The target is the ribonuclease P protein component from Bacteroidales, and the binder is a nanobody.

Target sequence: MADARPHSLPKSERLCSRKALQRLFTGSRRSVSVFPIRAVFAGSEKPGIRILVSVGKRHFKRAVRRNRVKRQLREAYRLNKQILRDWEGGLDIAFLWNTAEILPTRAVMLKMQHLLHRIHESASPAK

Starting nanobody: EVQLVESGGGLVQPGGSLRLSCVGSGRIDDFLFMGWYRQAPGQEPEFLARIYESGSTYYADSVKGRFTISRDLAKSTVYLQMDYLKPEDTAVYYCNALELGSTNIAWGQGTQVTVSS

Structure prediction before any mutation:
């Protein structure tokens, strides 16, 4: 069983809806963390999974460093998003970077992998 | 790359039971999860069950209460116990796994399950 494009990140998978962002940060939402990445996520009426990445100025004053971490996060998601392929319904996710340290790309990939695993595991019943 | 081999498929009467096995070539405690999918001809693959590294399990609604995923770490094996089988359960059943650090989910070759009188 093979996906034609298992690691692509098309424009439709980017979270940019104003309503979706408001719901994600002000309403019923869930959170999991695998330091230094925190994920905030909520179900969506729109099918499919959409993501955004956020790297704050309080961690990196220079935009070039923030953009480097954003690229690492997007790449790590793209390589691991198949972990969520069987999520039922729509899902909106914001990934938040919570350190002033830049990690090696493989470390970010592994942290994202664990994080997505925990997001999916959160759908299971308690116990 | 890990190799997965399913077994235990076959012909069974409606209402019957089967237990599928999936043996991995490595230590399964290195996997973030292992799970089962099925695919009938002309249909999209259907998720059935997943067992996480923690031992937690997750089931599709269509099989909840009838199918049970479990594992034996010493044998590097994951099982799918299927009870109260129906003709609509007829499909090729695939085991899958994601090894920590891999960017690709590994899939077995599949085992045929046919539920027919």
């Amino acid at each position: 069983m093979a996906d034609a494009r298992p690691h692509s990140l098309p424009k439709s998978e980017r979270l940019c809806s104003r309503k979706a962002l408001q719901r994600l940060f002000t309403g019923s939402r869930r959170s999991v963390s695998v330091f230094p990445i925190r994920a905030v996520f909520a179900g969506s009426e729109k099918p499919g999974i959409r993501i955004l990445v956020s790297v704050g100025k309080r961690h990196f004053k220079r935009a070039v460093r923030r953009n480097r971490v954003k690229r690492q996060l997007r790449e790590a998601y793209r390589l691991n998003k198949q972990i969520l392929r069987d999520w039922e319904g729509g899902l909106d996710i914001a990934f938040l970077w919570n350190t002033a340290e830049i990690l090696p790309t493989r470390a970010v990939m592994l942290k994202m992998q664990h994080l997505l695993h925990r997001i999916h595991e959160s759908a299971s019943p308690a116990k | 790359e890990v190799q997965l081999v399913e077994s235990g498929g076959g012909l069974v009467q409606p209402g019957g039971s089967l237990r599928l096995s999936c043996v991995g070539s490595g230590r399964i405690d290195d996997f973030l999860f292992m799970g089962w999918y099925r695919q009938a001809p002309g249909q999209e693959p259907e998720f059935l069950a997943r067992i996480y590294e923690s031992g937690s399990t997750y089931y599709a609604d269509s099989v909840k209460g009838r199918f049970t995923i479990s594992r034996d770490l010493a044998k590097s094996t994951v099982y799918l116990q299927m009870d109260y089988l129906k003709p609509e359960d007829t499909a090729v059943y695939y085991c899958n796994a994601l090894e920590l650090g891999s960017t690709n989910i590994a899939w077995g070759q599949g085992t045929q399950v046919t539920v027919s009188s």

The structures and binding effects described here all come from computation, and none has been measured. Residues are numbered sequentially along each chain, not by an antibody scheme.

The first variant carried the change Tyr52Phe in the nanobody's second binding loop, CDR2. In the starting design, the baseline, Tyr52 lay against His117, His120 and Glu121 of the target, and its side chain hydrogen-bonded to both the backbone and the side chain of His120. The change was predicted to impair binding, so the baseline stayed as it was. The new side chain could not be placed reliably. Phenylalanine keeps the ring but lacks the hydroxyl, and losing those hydrogen bonds may have contributed.

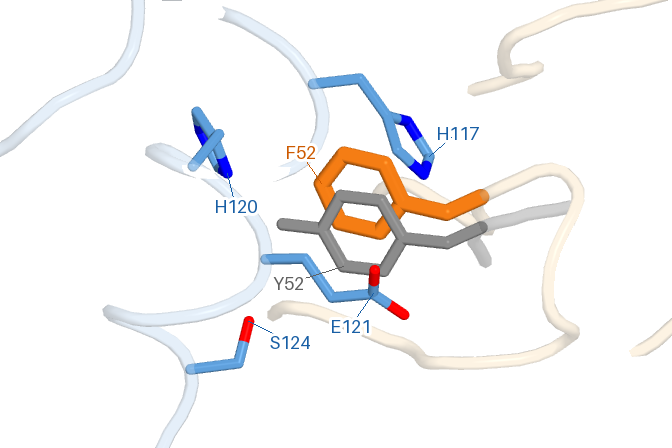
Tyr52Phe in close-up, with the old side chain in gray, the new one in orange and target residues His117, His120, Glu121 and Ser124 in blue. Each close-up shows one of several predicted models, with close polar atoms joined by dashes; a bond that most other predictions lack is treated as absent in the text.

Next came a double variant, Phe33Leu with Arg50Tyr. Phe33, in CDR1, packed against the target's Ile83. Arg50, in CDR2, formed a salt bridge with Asp86, hydrogen-bonded to the backbone of Ile83 and rested on His120. The pair underperformed the baseline in silico and was not kept. Neither new side chain had a dependable position. Tyrosine has no positive charge to pair with Asp86, which is a plausible part of the loss, but the two changes were not tested apart here.

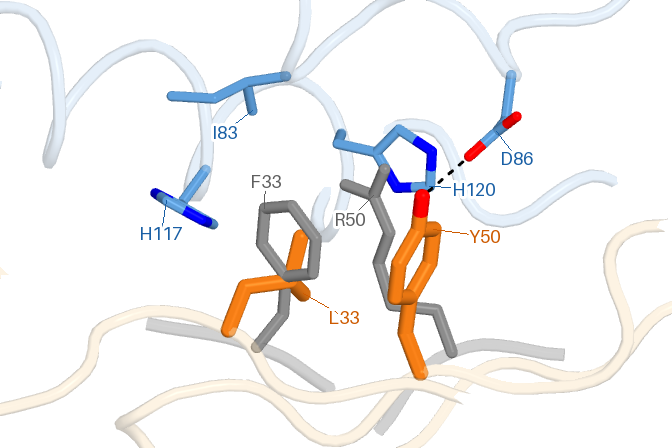
Phe33Leu and Arg50Tyr, shown with target residues Ile83, Asp86, His117 and His120.

Two changes in CDR3, Leu98Tyr and Ile105Phe, were then made together. Leu98 had packed on the target's Ile83 and Gln113, and Ile105 on Gln82. This variant was predicted to improve binding and became the new baseline. Tyr98 hydrogen-bonded to Asn80 while packing on Gln82 and Ile83, and Phe105 covered both Gln82 and Arg85. Nearby, the binder's Leu100 gained contact with Leu110, while Ser56 and Tyr58 each lost a little packing. Larger aromatic surfaces, plus a hydroxyl at position 98, probably suit this mixed patch, though the share due to each change is unknown.

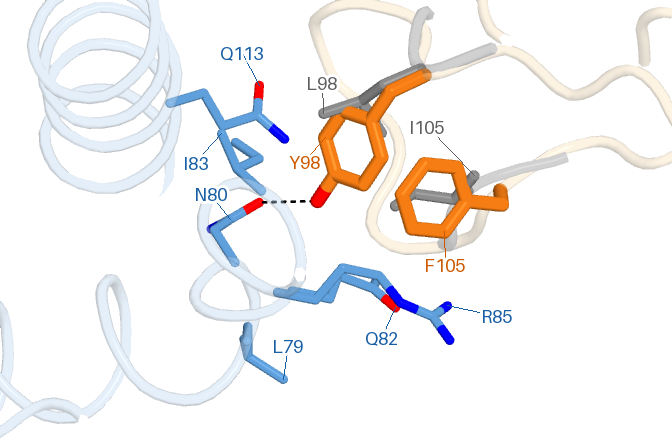
Leu98Tyr and Ile105Phe beside target residues Leu79, Asn80, Gln82, Ile83, Arg85 and Gln113.

Leu32Glu and Gly101Thr formed the following pair. Leu32, in CDR1, packed on the target's Gln113 and His117 and hydrogen-bonded to His117 through its own backbone. Gly101, in CDR3, made a backbone hydrogen bond to Gln113. Together the changes were predicted to be strongly deleterious, and the baseline was retained. The model gave no trustworthy placement for either new residue. Glutamate puts a charge where a greasy side chain had packed, and threonine adds bulk to a glycine; either could have hurt, and the pair cannot say which did.

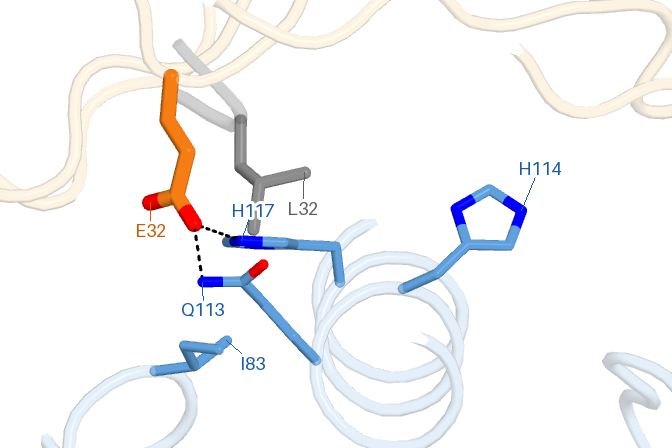
Leu32Glu, with target residues Ile83, Gln113, His114 and His117 drawn.

Arg50 was changed again, this time alone and to lysine: Arg50Lys. It still held its salt bridge with the target's Asp86, its hydrogen bond to the backbone of Ile83 and its packing on His120. The modelled interaction got weaker, and arginine stayed. Lysine's position was uncertain. Since lysine keeps the positive charge, charge alone seems not to be enough; arginine's larger, more versatile hydrogen-bonding group may matter too.

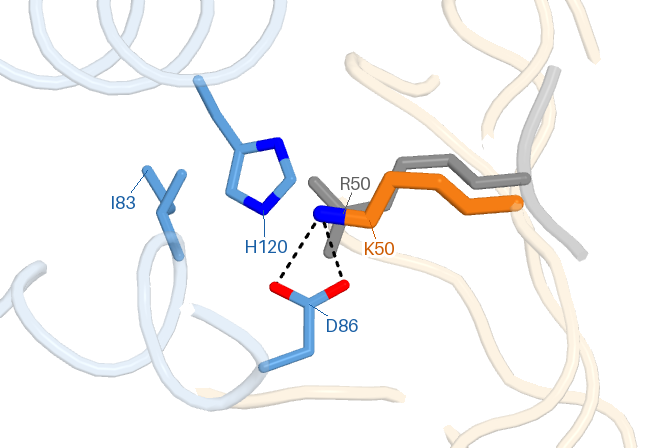
Arg50Lys near target residues Ile83, Asp86 and His120.

Position 52 returned with Tyr52Lys. The tyrosine was still packed on the target's His117, His120 and Glu121, with a hydrogen bond to His120. Lysine was predicted to be far worse than the baseline, and it was not carried forward. No clear set of contacts emerged for it, even with the acidic Glu121 close by. A long, charged chain may simply be a poor replacement for a ring packed in this spot.

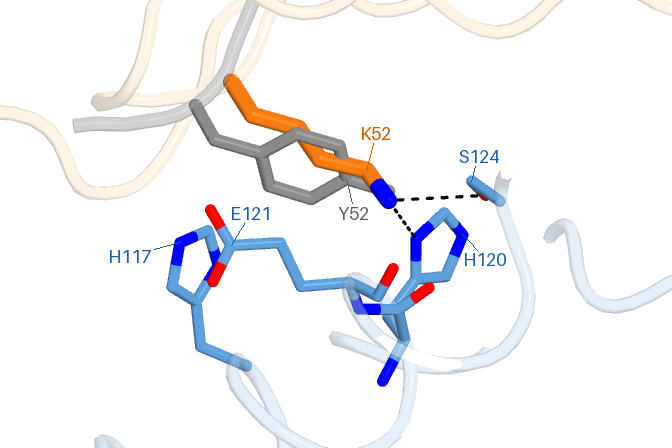
Tyr52Lys, shown with target residues His117, His120, Glu121 and Ser124.

Tyr52Arg replaced the same tyrosine, with the same contacts, by the other long basic residue. It too fell far short of the baseline in silico, leaving tyrosine in place. The arginine could not be positioned with confidence. The result matches that of lysine, and the same inference applies: a long, positively charged side chain appears unwelcome here.

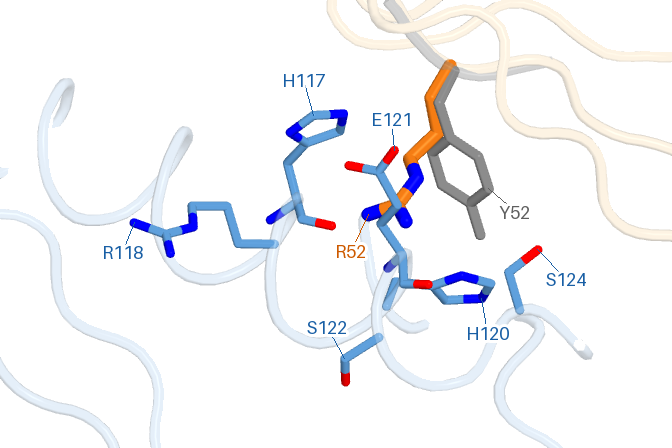
Tyr52Arg laid onto the earlier design's pose, with target residues His117, Arg118, His120, Glu121, Ser122 and Ser124.

One position along CDR2, the change was Glu53Asp. Glu53 had only grazed the target's His117. The variant outperformed the baseline in silico and replaced it. Asp53 packed on His117 and hydrogen-bonded to it, despite sitting near the like-charged Glu121, and the binder's Asn104 gained a hydrogen bond to Gln82. The shorter acid probably fits better beside His117, with the new hydrogen bond outweighing the nearby negative charge.

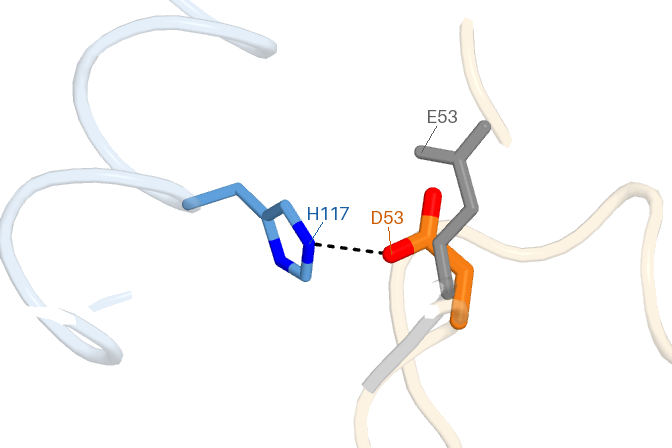
Glu53Asp beside the target's His117.

Tyr98Arg and Asn104Trp were tried together in CDR3. Tyr98 was hydrogen-bonded to the target's Asn80 and packed on Ile83, while Asn104 was hydrogen-bonded to Gln82. The pair was predicted to impair binding severely, so both original residues remained. Neither replacement settled into a reliable pose. Arginine gives up an aromatic ring next to Ile83, and tryptophan is much bulkier than asparagine, but the blame cannot be divided between them.

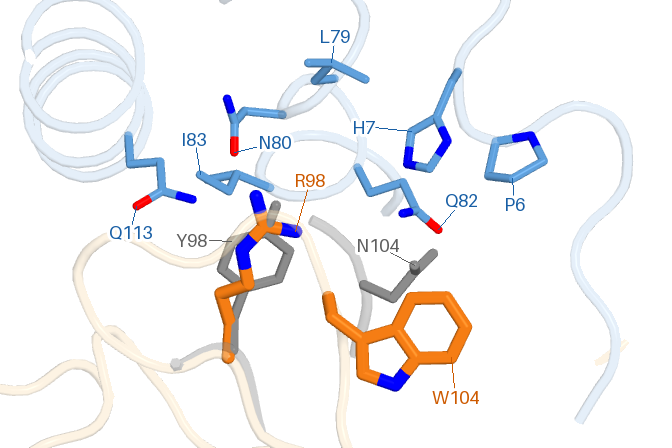
Tyr98Arg and Asn104Trp laid onto the earlier design's pose, with target residues Pro6, His7, Leu79, Asn80, Gln82, Ile83 and Gln113.

In CDR1, Phe33Trp exchanged one aromatic residue for a larger one. Phe33 packed on the target's Ile83 and His117. Tryptophan was predicted to be highly deleterious, and phenylalanine was kept. The new ring system had no well-defined position. As aromatic character was preserved, the extra size is the likelier problem.

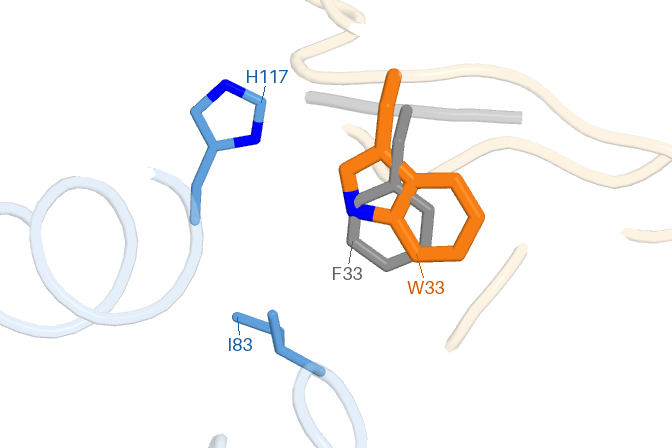
Phe33Trp near target residues Ile83 and His117.

Another double variant joined Tyr58Leu in CDR2 to Tyr98Gly in CDR3. Tyr58 packed on the target's His120, Ser124 and Pro125; Tyr98 had its hydrogen bond to Asn80 and its packing on Ile83. Predicted binding dropped sharply, and the baseline did not change. The contacts of both new residues were unclear. Each change removes an aromatic ring from the interface, which may explain the loss, though not how much came from each position.

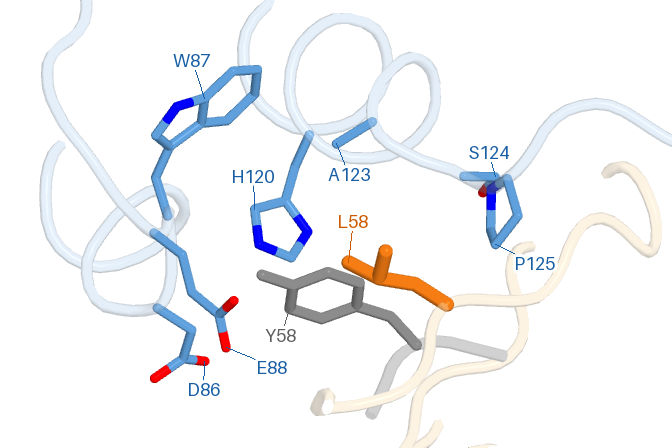
Tyr58Leu with target residues Asp86, Trp87, Glu88, His120, Ala123, Ser124 and Pro125.

Ser54Tyr put a large residue in place of a small one in CDR2. Ser54 hydrogen-bonded to the target's Glu121. The variant was much worse than the baseline by prediction, and serine stayed. Tyrosine could not be modelled in a settled position. It also carries a hydroxyl, so its bulk is the more likely difficulty.

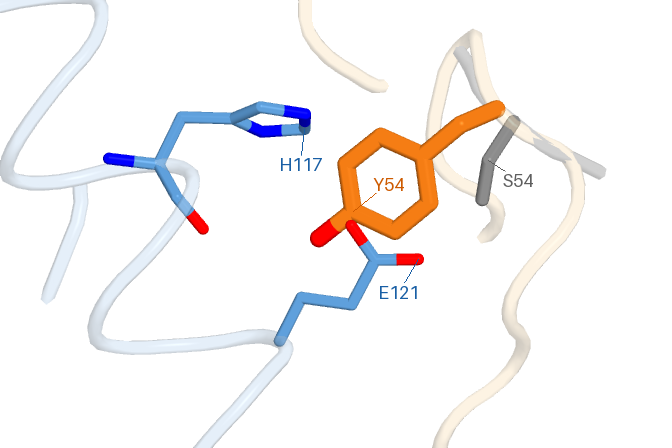
Ser54Tyr laid onto the earlier design's pose, with target residues His117 and Glu121.

Phe31Leu, in CDR1, altered a residue with no steady contact to the target. Even so, the modelled interaction became far weaker, and Phe31 was retained. Leucine's placement was uncertain as well. The contacts do not explain this result; an effect on the shape of the binder's own loop is possible, but nothing here shows it.

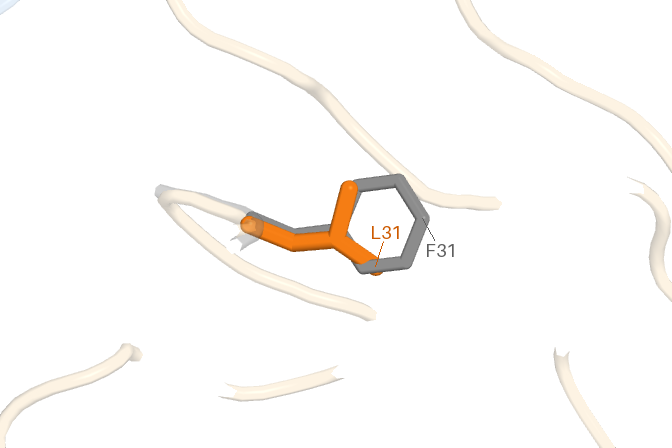
Phe31Leu laid onto the earlier design's pose, where no target residue is close enough to be drawn.

Leu100Ile swapped two greasy residues of equal size in CDR3. Leu100 packed on the target's Leu110, Gln113 and His114. The change was predicted to be beneficial and joined the baseline. Curiously, Ile100 itself only skimmed Gln113 and His114. Elsewhere, the binder's Arg50 gained a hydrogen bond to His120 and Tyr52 one to the His120 backbone, while Ser56 lost its hydrogen bond to Glu121. Isoleucine's different branching may have let the neighbors settle differently, but the mixed contacts do not settle the matter.

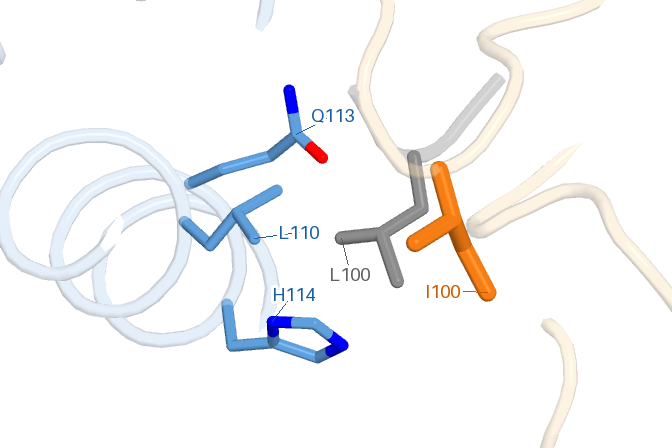
Leu100Ile beside target residues Leu110, Gln113 and His114.

With Tyr52Gly, the side chain at position 52 was removed altogether. Tyr52 packed on the target's His117, His120 and Glu121 and hydrogen-bonded to the backbone and side chain of His120. The variant was predicted to improve binding and became the baseline. Gly52 merely brushed His117, but the binder's Leu32 regained its backbone hydrogen bond to His117, Phe33 packed on His117, and Tyr37 hydrogen-bonded to Arg85. Removing the bulk may have let these neighbors sit better. Tyrosine's own contacts were evidently dispensable in this context, so the lost hydroxyl cannot be the whole story behind the earlier phenylalanine result.

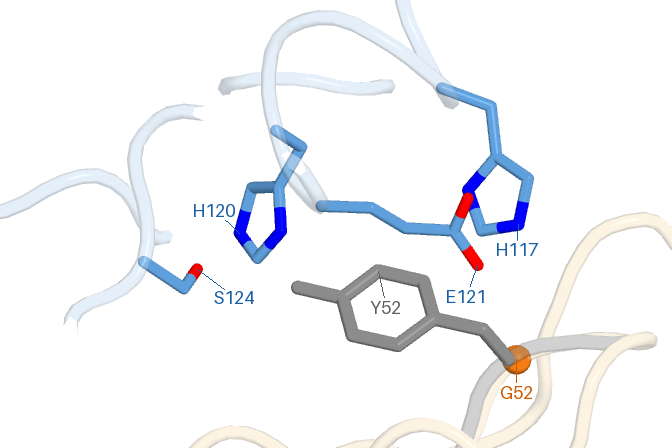
Tyr52Gly with target residues His117, His120, Glu121 and Ser124.

Ile100Val trimmed the residue at position 100 slightly. Ile100 made only light contact with the target's Gln113 and His114. The change was predicted to be essentially neutral, and isoleucine was kept. Val100 touched Leu110, Gln113 and His114 just as lightly, which fits so small a change in size.

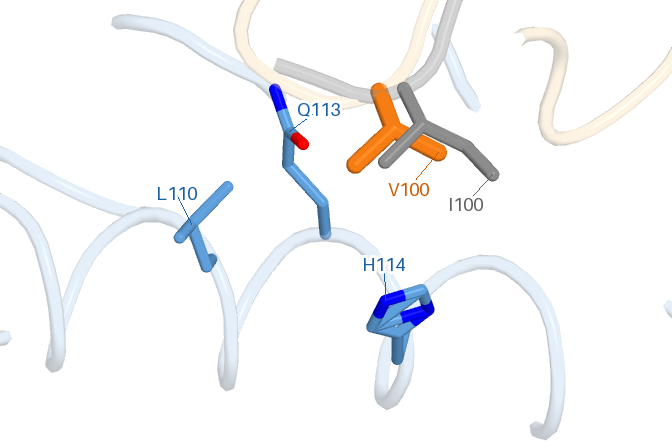
Ile100Val near target residues Leu110, Gln113 and His114.

The best design overall was therefore the Tyr52Gly variant, which also carried Leu98Tyr, Ile105Phe, Glu53Asp and Leu100Ile. Its predicted binding was far better than that of the starting nanobody.

Final nanobody: EVQLVESGGGLVQPGGSLRLSCVGSGRIDDFLFMGWYRQAPGQEPEFLARIGDSGSTYYADSVKGRFTISRDLAKSTVYLQMDYLKPEDTAVYYCNAYEIGSTNFAWGQGTQVTVSS

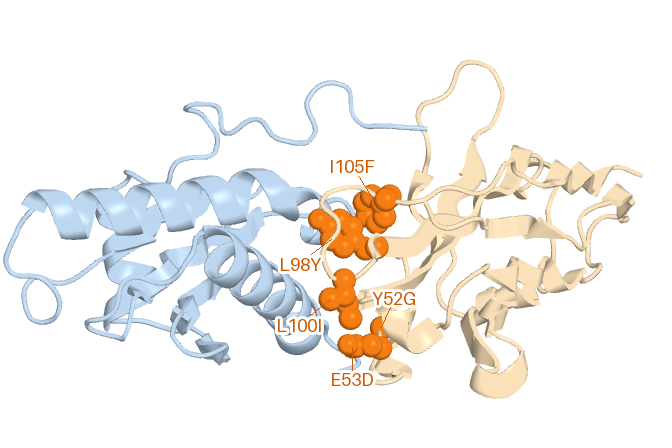
The whole final complex, with the target in pale blue, the binder in pale orange and the side chains that differ from the start as orange spheres.

For this target, the predictions favor a binder that keeps arginine at position 50, where it pairs with the target's Asp86 and reaches the Ile83 backbone; lysine did not match it. They favor phenylalanine at 33, against Ile83 and His117, since tryptophan was much worse. Tyrosine at 98 and phenylalanine at 105 look like a good aromatic pair over Asn80, Gln82, Ile83 and Arg85, though they were only tested as additions together. Around His117 and Glu121, compact residues did best: aspartate at 53, serine at 54 and glycine at 52, where long basic side chains fared badly. Position 100 accepts isoleucine or valine about equally. Leucine at 32, tyrosine at 58 and glycine at 101 also seem worth keeping, but with less certainty, because they were changed only alongside other residues. Phe31 deserves caution too, as changing it was costly in the predictions despite its lack of steady target contact. The things to avoid are extra bulk at 33 and 54, positive charge at 52, and the assumption that more contacts at one position always mean a better design.